# Antibody substitutions at a strand and helix of a GIY-YIG domain

The site on this bacterial GIY-YIG domain-containing protein posed a problem of mixed chemistry. Charged side chains lay among phenylalanines on a β-strand and a nearby helix, so an antibody had to cover nonpolar surface while finding partners for charges and backbone groups. All structures and binding outcomes described here were computed, not measured.

Target sequence: MHFAYMVRCSDNSLYSGYTKGNGPEKRIEMHNRGIGSKYTRARLPVKLVYFEKFQSKSEAMKREYAFKKLNKKQKEKLVKEFGME

Starting antibody Fv: VH: EVQLVESGGGVVQPGRSLRLSCAASGFKFRVYAMHWVRQAPGKGPEWVAVILGLNGKKHSADSVKGRFTISRDNSFNTLYLQMNSLGPEDTAVYYCARSSIRGTQSFSNNGMGFWGQGTLVTVSS VL: QSVLTQPPSVSGAPGQRVTISCTGSSSNIGAGYEVHWYQQLPGRAPKLLIFDDDKRHSGVPDRFSGSKSGTSASLAITGLQTEDEAYYYCQSWDNSIKGNVFGGGTKVTVL

Modelled complex:
């Protein structure tokens, strides 16, 4: 299974990523252990606030690329409407 | 608690139309994929249609394509099935079902984790 | 004929193990699409037991388990109990018909 996700960082910024597996939660644990990314390692702790599940890697990565083109207001709207926070 | 309540079933003549509703409560409706599944007497379930939560994209089984339209109203937490040109082969209990997880963005699903009790549609001359 | 094939019935005594097969093809299970399993009691809506091949849905006892290999899937019920007497359906996605598909169903009888 493939996921495009966003995490809330300690500085209140949003970080988007891609992962595969049984859910995005294991990837968030890796971030919080400092082995996820350079961006999040400087801004711990992080928490999962948004995700979408796709059947294919290409669809999930296309969506993650689209997230990186959004401004903060647009990302915040997605997070609010998703209702995990 | 998650609740799904179907309504709008009944007895109709061939060629007529019927609109089913499914009232949803106990969860954030907007972010879940929703399905209609039907079950003819003495038969197994048959998937009818899906509408995704986030982007509202939808897809229907070939057996109902062009005749049935799935839709949703996120303001009223309600799922709909517009059924046109009904025939005897459409006689079934129609179930509303929710995907087991939020955020699904494919028409293939993660299991239909919650189901209503169904509404009976009988097409009879 | 169902796209996913299940035996029409299986039976077992209380305490025994039964398995239910779900045979697909390269256009569904064999293409890597997940398999889900439902229990249906008479007059009731289906209830999700197993999703994503092997994950138990909330509240489902661990005597229910799922597996998938190649183009087929299996539901196992261990420690069979009288309340397990029901119809069981597998479900996946089929790329040829572009739709979600259910198996024909298996009646489990507890002897």
């Amino acid at each position: 299974m493939h996921f495009a996700y966003m995490v809330r960082c300690s500085d209140n910024s949003l970080y988007s990523g891609y992962t595969k597996g049984n859910g995005p939660e294991k990837r968030i644990e890796m971030h919080n252990r400092g082995i996820g990314s350079k961006y999040t390692r400087a801004r711990l702790p992080v928490k999962l606030v948004y995700f979408e599940k796709f059947q294919s890697k290409s669809e999930a990565m296309k969506r993650e690329y689209a997230f990186k083109k959004l401004n903060k207001k647009q990302k915040e709207k997605l997070v609010k409407e998703f209702g995990m926070e | 608690e998650v609740q799904l309540v179907e309504s709008g079933g009944g007895v109709v003549q061939p060629g007529r139309s019927l609109r089913l509703s499914c009232a949803a409560s106990g969860f954030k409706f907007r972010v879940y994929a929703m399905h209609w599944v039907r079950q003819a007497p003495g038969k197994g379930p048959e998937w009818v249609a899906v509408i995704l939560g986030l982007n509202g994209k939808k897809h229907s089984a070939d057996s109902v394509k062009g005749r049935f339209t799935i839709s949703r109203d996120n303001s009223f937490n309600t799922l709909y099935l517009q059924m046109n040109s009904l025939g005897p082969e459409d006689t079934a209990v129609y179930y509303c079902a929710r995907s087991s997880i939020r955020g699904t963005q494919s028409f293939s699903n993660n299991g239909m984790g919650f189901w209503g009790q169904g509404t009976l549609v009988t097409v009879s001359s | 004929q169902s796209v996913l094939t299940q035996p029409p019935s299986v039976s077992g005594a209380p305490g025994q193990r039964v398995t239910i097969s779900c045979t697909g093809s390269s256009s569904n299970i064999g293409a890597g699409y997940e398999v889900h399993w439902y229990q249906q009691l008479p007059g009731r809506a289906p209830k999700l037991l197993i999703f994503d091949d092997d994950k138990r849905h909330s509240g489902v006892p661990d005597r229910f388990s799922g597996s998938k290999s190649g183009t087929s899937a299996s539901l196992a019920i261990t420690g069979l109990q009288t309340e397990d007497e029901a119809y069981y359906y597998c479900q996946s996605w089929d790329n040829s018909i572009k739709g979600n598909v259910f198996g024909g169903g298996t009646k489990v009888t507890v002897l």

Numbering ran sequentially along each chain. Initially, CDR-H3 lay along the target's strand, where heavy-chain G103 and Q105 formed backbone hydrogen bonds with target K53. Heavy-chain V31 and R102 met target F82, and light-chain D52 formed a salt bridge with target K53. Each mutant was made from, and compared with, the best design so far, called the reference.

## Heavy-chain N55→S, Q105→M and N110→H

Against the reference, this mutant was at a large predicted disadvantage. Heavy-chain Q105 had rested on target E52 and F54, and heavy-chain N110 on target K53, while heavy-chain N55 had no lasting contact. Methionine removed an amide beside a charged residue, but no reliable pose emerged to show which substitution mattered.

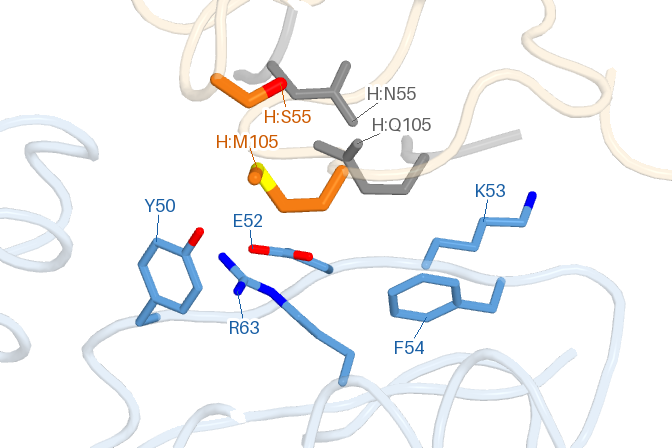
Heavy-chain Q105→M and N55→S with target Y50, E52, K53, F54 and R63; old side chains are gray, new ones orange and target residues blue. Only one of the repeated predictions is pictured each time, with dashes for its possible hydrogen bonds; the text goes by what most predictions agree on, which may be fewer bonds.

## Heavy-chain S106→Q and light-chain D52→V

In predicted binding, this pair was a long step backward, and its placement was uncertain. Heavy-chain S106 had only grazed target K53 and Q55. Light-chain D52 had touched target M1 and paired with target K53; valine could not supply that countercharge, a plausible but unisolated cause.

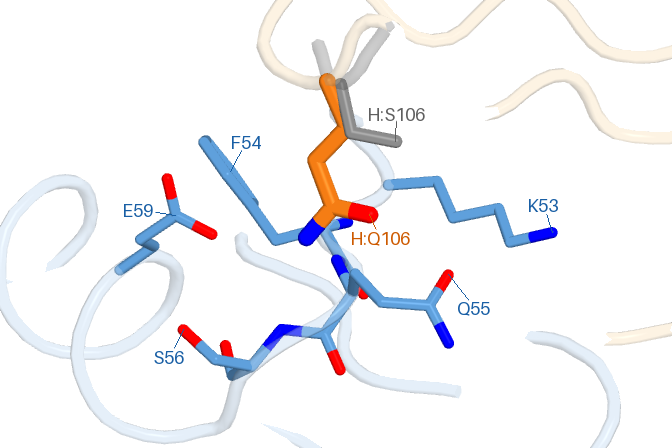
Heavy-chain S106→Q, overlaid on the earlier pose, with target K53, F54, Q55, S56 and E59.

## Heavy-chain L54→I

With this CDR-H2 substitution, modelled binding rose. Leucine had packed against target E52; isoleucine did so too and also reached target F82, perhaps because its earlier branch point redirected nonpolar bulk toward the ring. Although heavy-chain K28 left target F82 and light-chain K55 stopped packing against target N22, the mutant became the reference.

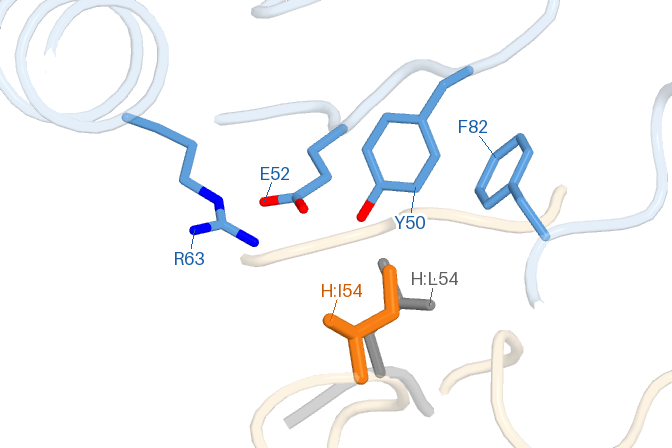
Heavy-chain L54→I with target Y50, E52, R63 and F82.

## Heavy-chain I54→K

The predicted advantage lay heavily with the reference over this mutant. Isoleucine had covered target E52 and F82. Lysine might have paired with the glutamate, yet gave no dependable pose, suggesting that compact nonpolar bulk mattered more here than opposite charge.

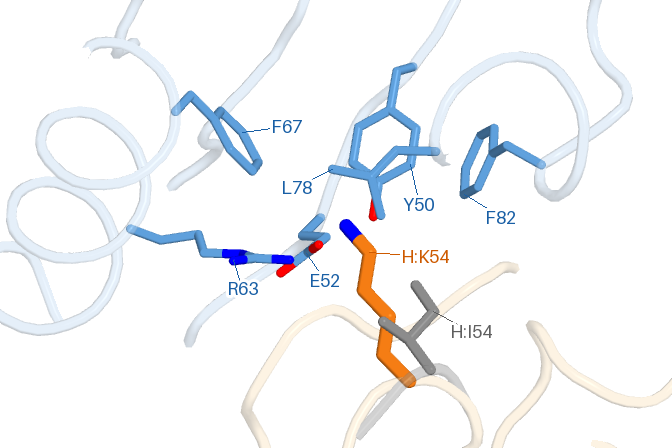
Heavy-chain I54→K, overlaid on the earlier pose, with target Y50, E52, R63, F67, L78 and F82.

## Heavy-chain I54→M, I101→Y and S106→Y

This combination was a major setback in predicted binding. Methionine replaced the branched contact with target E52 and F82, while tyrosines replaced residues that had brushed target F51 and K53 (heavy-chain I101) or K53 and Q55 (heavy-chain S106). Crowding was possible, but the complex was too uncertain to tell.

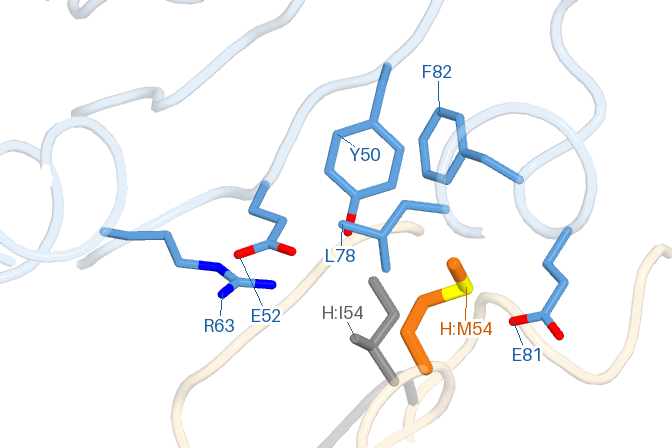
Heavy-chain I54→M with target Y50, E52, R63, L78, E81 and F82.

## Heavy-chain K28→E and Q105→E

With these glutamates, modelled binding dropped sharply and no trustworthy pose remained. Heavy-chain K28 had lain against target G83, near E81, and heavy-chain Q105 against target E52 and F54. Either new charge may have been repelled by its acidic neighbour.

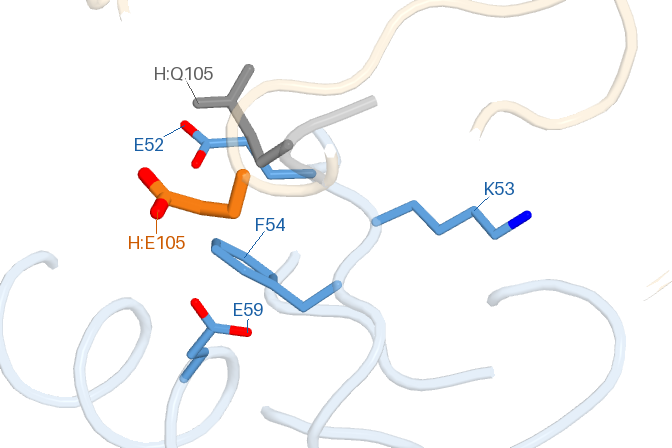
Heavy-chain Q105→E, overlaid on the earlier pose, with target E52, K53, F54 and E59.

## Heavy-chain K28→R and I54→L

Between this mutant and the reference, the predicted advantage went to the reference. Arginine kept lysine's contact with target G83, and heavy-chain N110 gained a hydrogen bond to target K53. Leucine, however, retained target E52 but lost F82, consistent with the earlier preference for isoleucine.

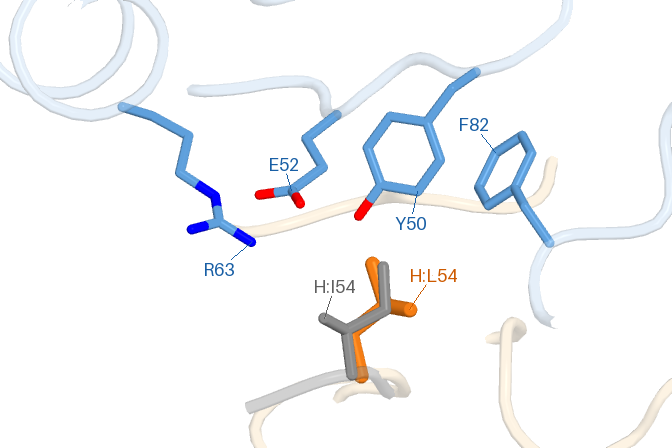
Heavy-chain I54→L with target Y50, E52, R63 and F82.

## Heavy-chain V31→T, I54→L and N110→H

In predicted binding, this mutant fell far behind and could not be placed reliably. Heavy-chain V31 and I54 had both met target F82, and heavy-chain N110 had met target K53. Threonine's hydroxyl may have suited the phenyl ring poorly, although its effect was not separated from the others.

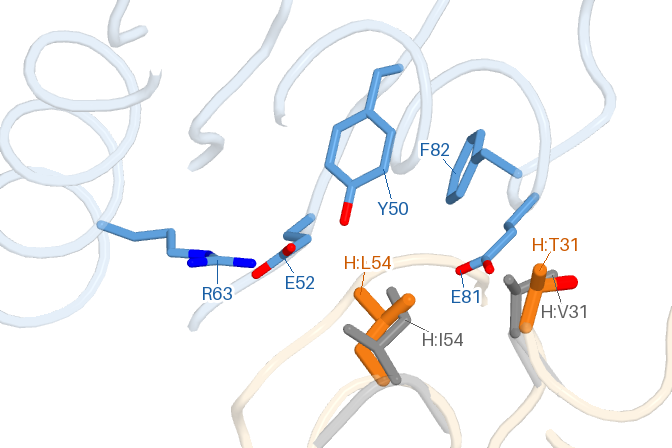
Heavy-chain I54→L and V31→T, overlaid on the earlier pose, with target Y50, E52, R63, E81 and F82.

## Heavy-chain S106→D and light-chain E34→L

With this pair, modelled binding rose. Where serine had made glancing contact, aspartate packed against target F54 and Q55 and hydrogen-bonded to the Q55 backbone. Light-chain L34, like the glutamate before it, lay against target M1.

Heavy-chain N109 gained hydrogen bonds to target K53 and Q55, and heavy-chain I101 settled against K53. Packing was lost between heavy-chain I54 and target F82, heavy-chain N110 and target K53, and light-chain Y33 and target Q55. Both substitutions entered the reference.

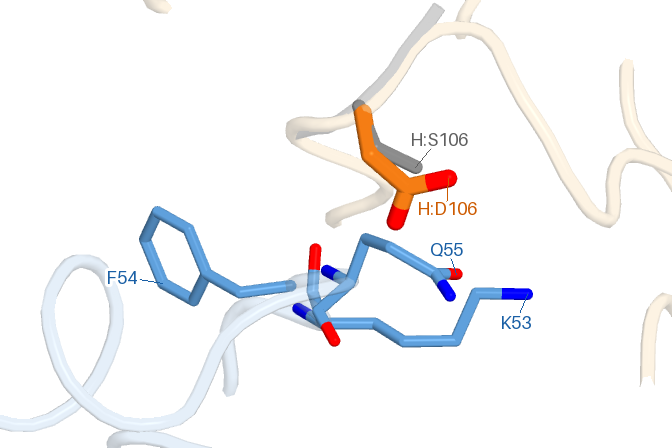
Heavy-chain S106→D with target K53, F54 and Q55.

## Light-chain I97→L

This mutant and the reference were predicted to be roughly tied. Neither isomer at this CDR-L3 position made persistent contact with the target, and isoleucine was retained.

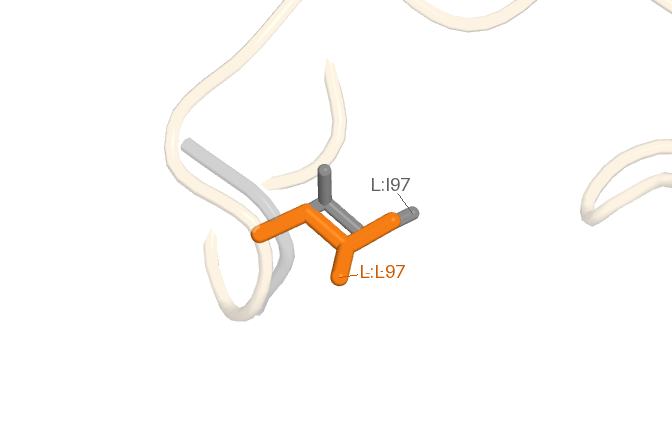
Light-chain I97→L, with no target residue near enough to draw.

## Heavy-chain R30→L with light-chain Y33→L and K55→M

These substitutions were a large step backward in predicted binding, leaving the pose unresolved. In the reference, heavy-chain R30 formed a salt bridge with target E81, light-chain K55 hydrogen-bonded to the target N22 backbone, and light-chain Y33 skimmed target Q55. The nonpolar replacements could offer neither polar interaction, which probably contributed.

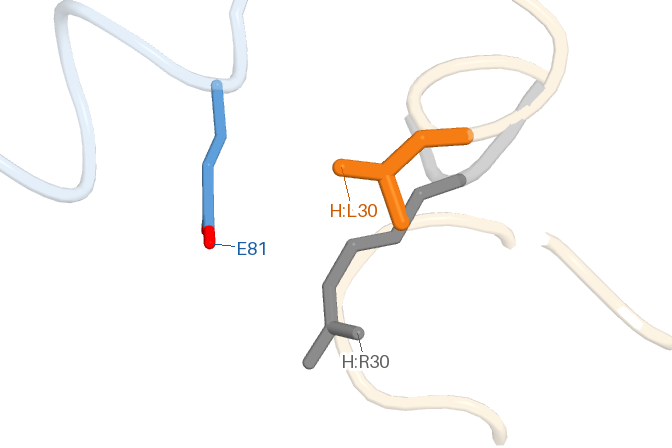
Heavy-chain R30→L with target E81.

## Heavy-chain K28→M, I54→V and G103→R

Modelled binding fell steeply with this trio, and no credible pose was found. The original residues had contacted target G83, E52 and K53, respectively. Arginine may have obstructed the close backbone pairing that glycine allowed, but the accompanying substitutions left that uncertain.

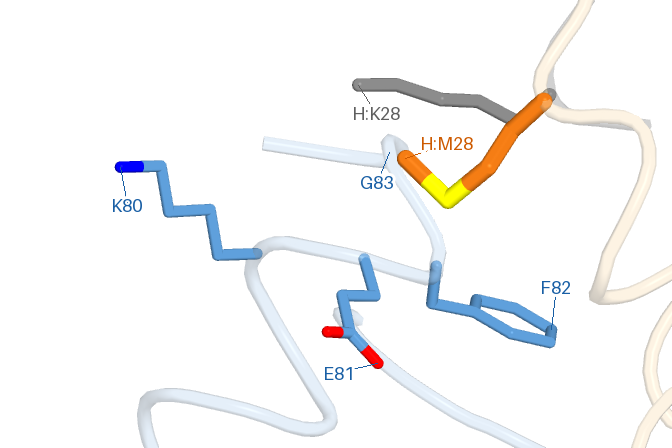
Heavy-chain K28→M, overlaid on the earlier pose, with target K80, E81, F82 and G83.

## Heavy-chain R30→S

The reference held the predicted advantage over this CDR-H1 mutant. Arginine's salt bridge with target E81 gave way to a marginal serine contact, suggesting that reach and positive charge were useful here.

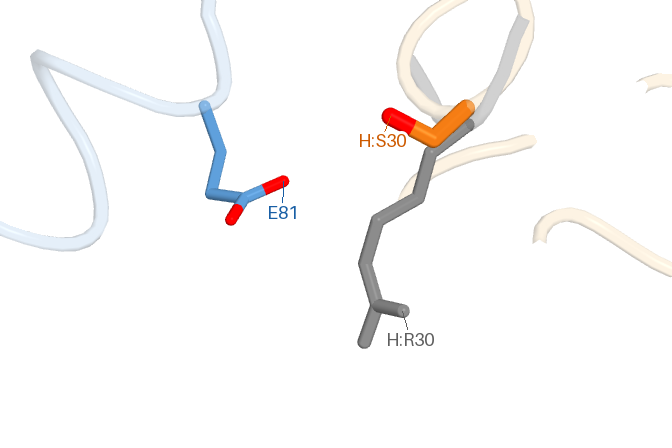
Heavy-chain R30→S with target E81.

## Heavy-chain D106→L

For predicted binding, this substitution was a severe loss, with no convincing placement. Aspartate had packed against target F54 and Q55 and bonded to the Q55 backbone. Leucine, though similar in shape, could not accept a hydrogen bond and probably left that backbone unsatisfied.

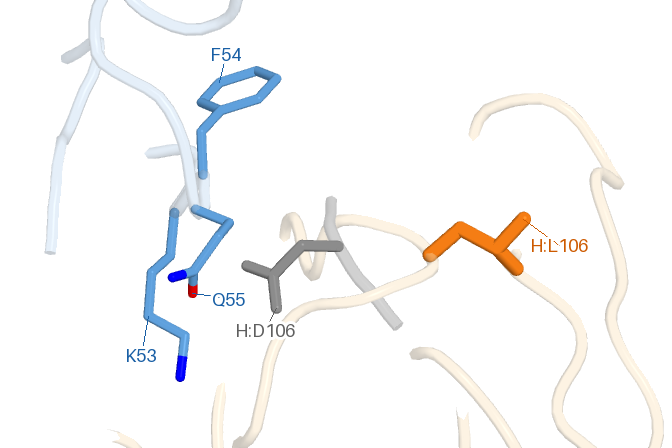
Heavy-chain D106→L, overlaid on the earlier pose, with target K53, F54 and Q55.

## Heavy-chain I54→L, R102→G and N109→R

With these substitutions, modelled binding dropped greatly and the pose became unreliable. Heavy-chain R102 had hydrogen-bonded to the backbone of target F82 and G83 and packed against F82 and M84. Heavy-chain N109 had bonded to target K53 and Q55, and heavy-chain I54 had touched target E52. Deleting one arginine side chain and adding another near a target lysine could each have been costly.

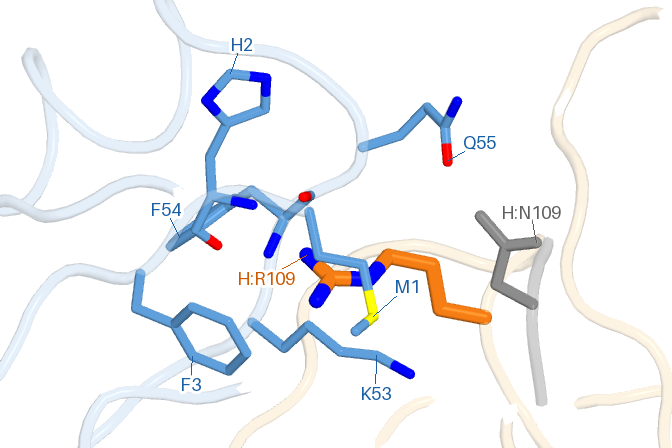
Heavy-chain N109→R, overlaid on the earlier pose, with target M1, H2, F3, K53, F54 and Q55.

## Heavy-chain V31→M and Q105→W

The prediction strongly favored the reference over this mutant. Valine had fitted against target F82, and glutamine against target E52 and F54. Either larger replacement may have overfilled its space, although no firm pose was available to confirm this.

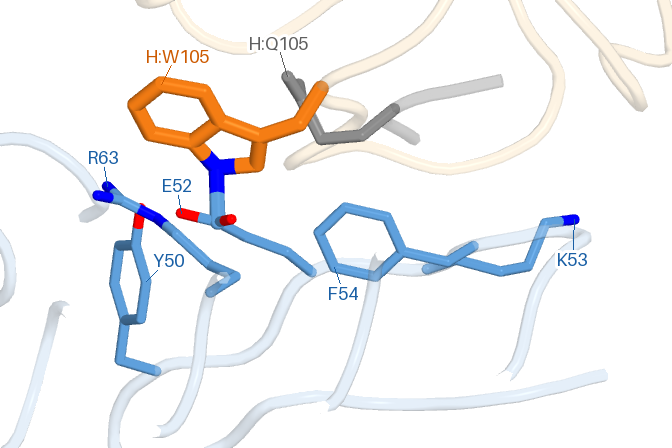
Heavy-chain Q105→W with target Y50, E52, K53, F54 and R63.

## Heavy-chain D106→S

In predicted binding, this reversion was a step backward. Serine merely brushed target K53 and Q55, giving up aspartate's packing and its hydrogen bond to the Q55 backbone. Heavy-chain N109 also lost its bond to target K53, although light-chain D52 regained its salt bridge. Because light-chain L34 remained, this mutant isolated a benefit of aspartate.

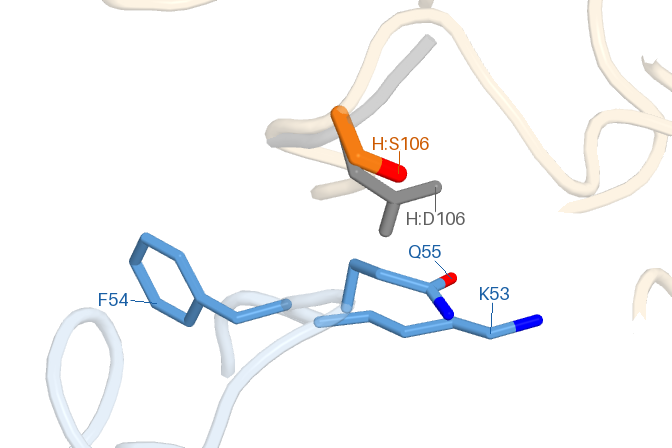
Heavy-chain D106→S with target K53, F54 and Q55.

## Heavy-chain T104→V and M112→L with light-chain A31→G

With these substitutions, modelled binding rose. Heavy-chain V104, like threonine, only grazed target K53, and the other positions made no sustained contact before or after. Light-chain D52 recovered its salt bridge with target K53, while heavy-chain I101, R102 and D106 lost packing against target K53, M84 and F54, respectively. These contacts did not clearly explain the gain. All three substitutions were kept.

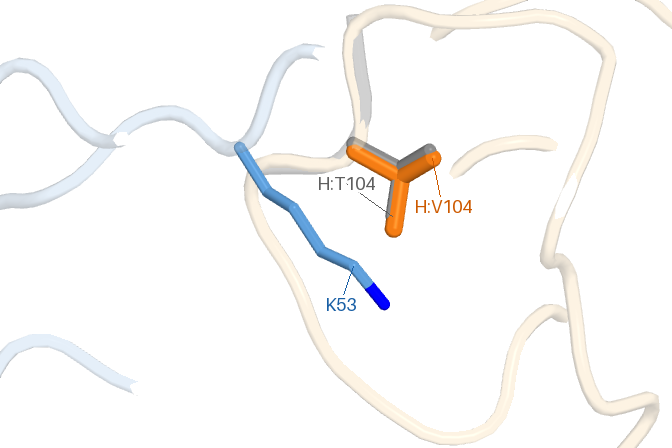
Heavy-chain T104→V with target K53.

## What the predictions favored at this site

That last mutant was the best overall, with a confidently modelled interface and far better predicted binding than the starting antibody. It carried heavy-chain L54→I, T104→V, S106→D and M112→L, and light-chain A31→G and E34→L.

Final antibody Fv: VH: EVQLVESGGGVVQPGRSLRLSCAASGFKFRVYAMHWVRQAPGKGPEWVAVILGINGKKHSADSVKGRFTISRDNSFNTLYLQMNSLGPEDTAVYYCARSSIRGVQDFSNNGLGFWGQGTLVTVSS VL: QSVLTQPPSVSGAPGQRVTISCTGSSSNIGGGYLVHWYQQLPGRAPKLLIFDDDKRHSGVPDRFSGSKSGTSASLAITGLQTEDEAYYYCQSWDNSIKGNVFGGGTKVTVL

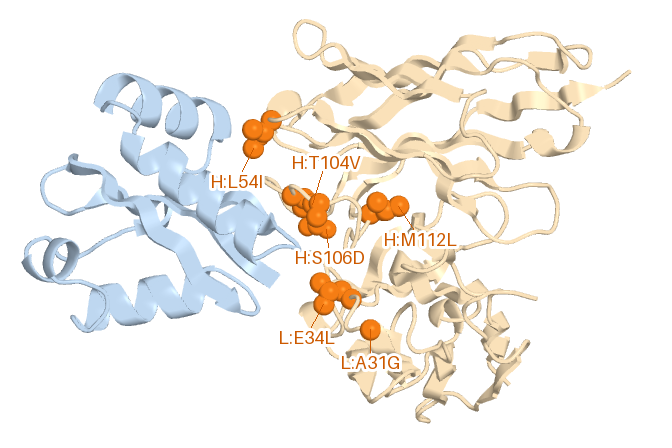
The final complex, with the target pale blue, the antibody pale orange and side chains differing from the start as orange spheres.

The favored designs paired heavy-chain G103 and Q105 with the backbone of target K53 and offered its charge to light-chain D52. Heavy-chain V31 and R102 covered target F82, with the arginine also bonding to the backbone there. At the margins, light-chain Y33, L34 and K55 met target Q55, M1 and N22.

Single substitutions gave the firmest guidance. In the heavy chain, the predictions favored isoleucine at 54 beside target E52, aspartate at 106 beside target Q55, and arginine at 30, although its salt bridge with target E81 was not among the final contacts. They disfavored lysine or leucine at 54, leucine or serine at 106, and serine at 30. More tentatively, since the evidence came from combined substitutions, they argued against adding bulk at heavy-chain 31, 103 or 105, placing acids at heavy-chain 28 or 105, or removing the charges of heavy-chain R102 and light-chain D52 and K55.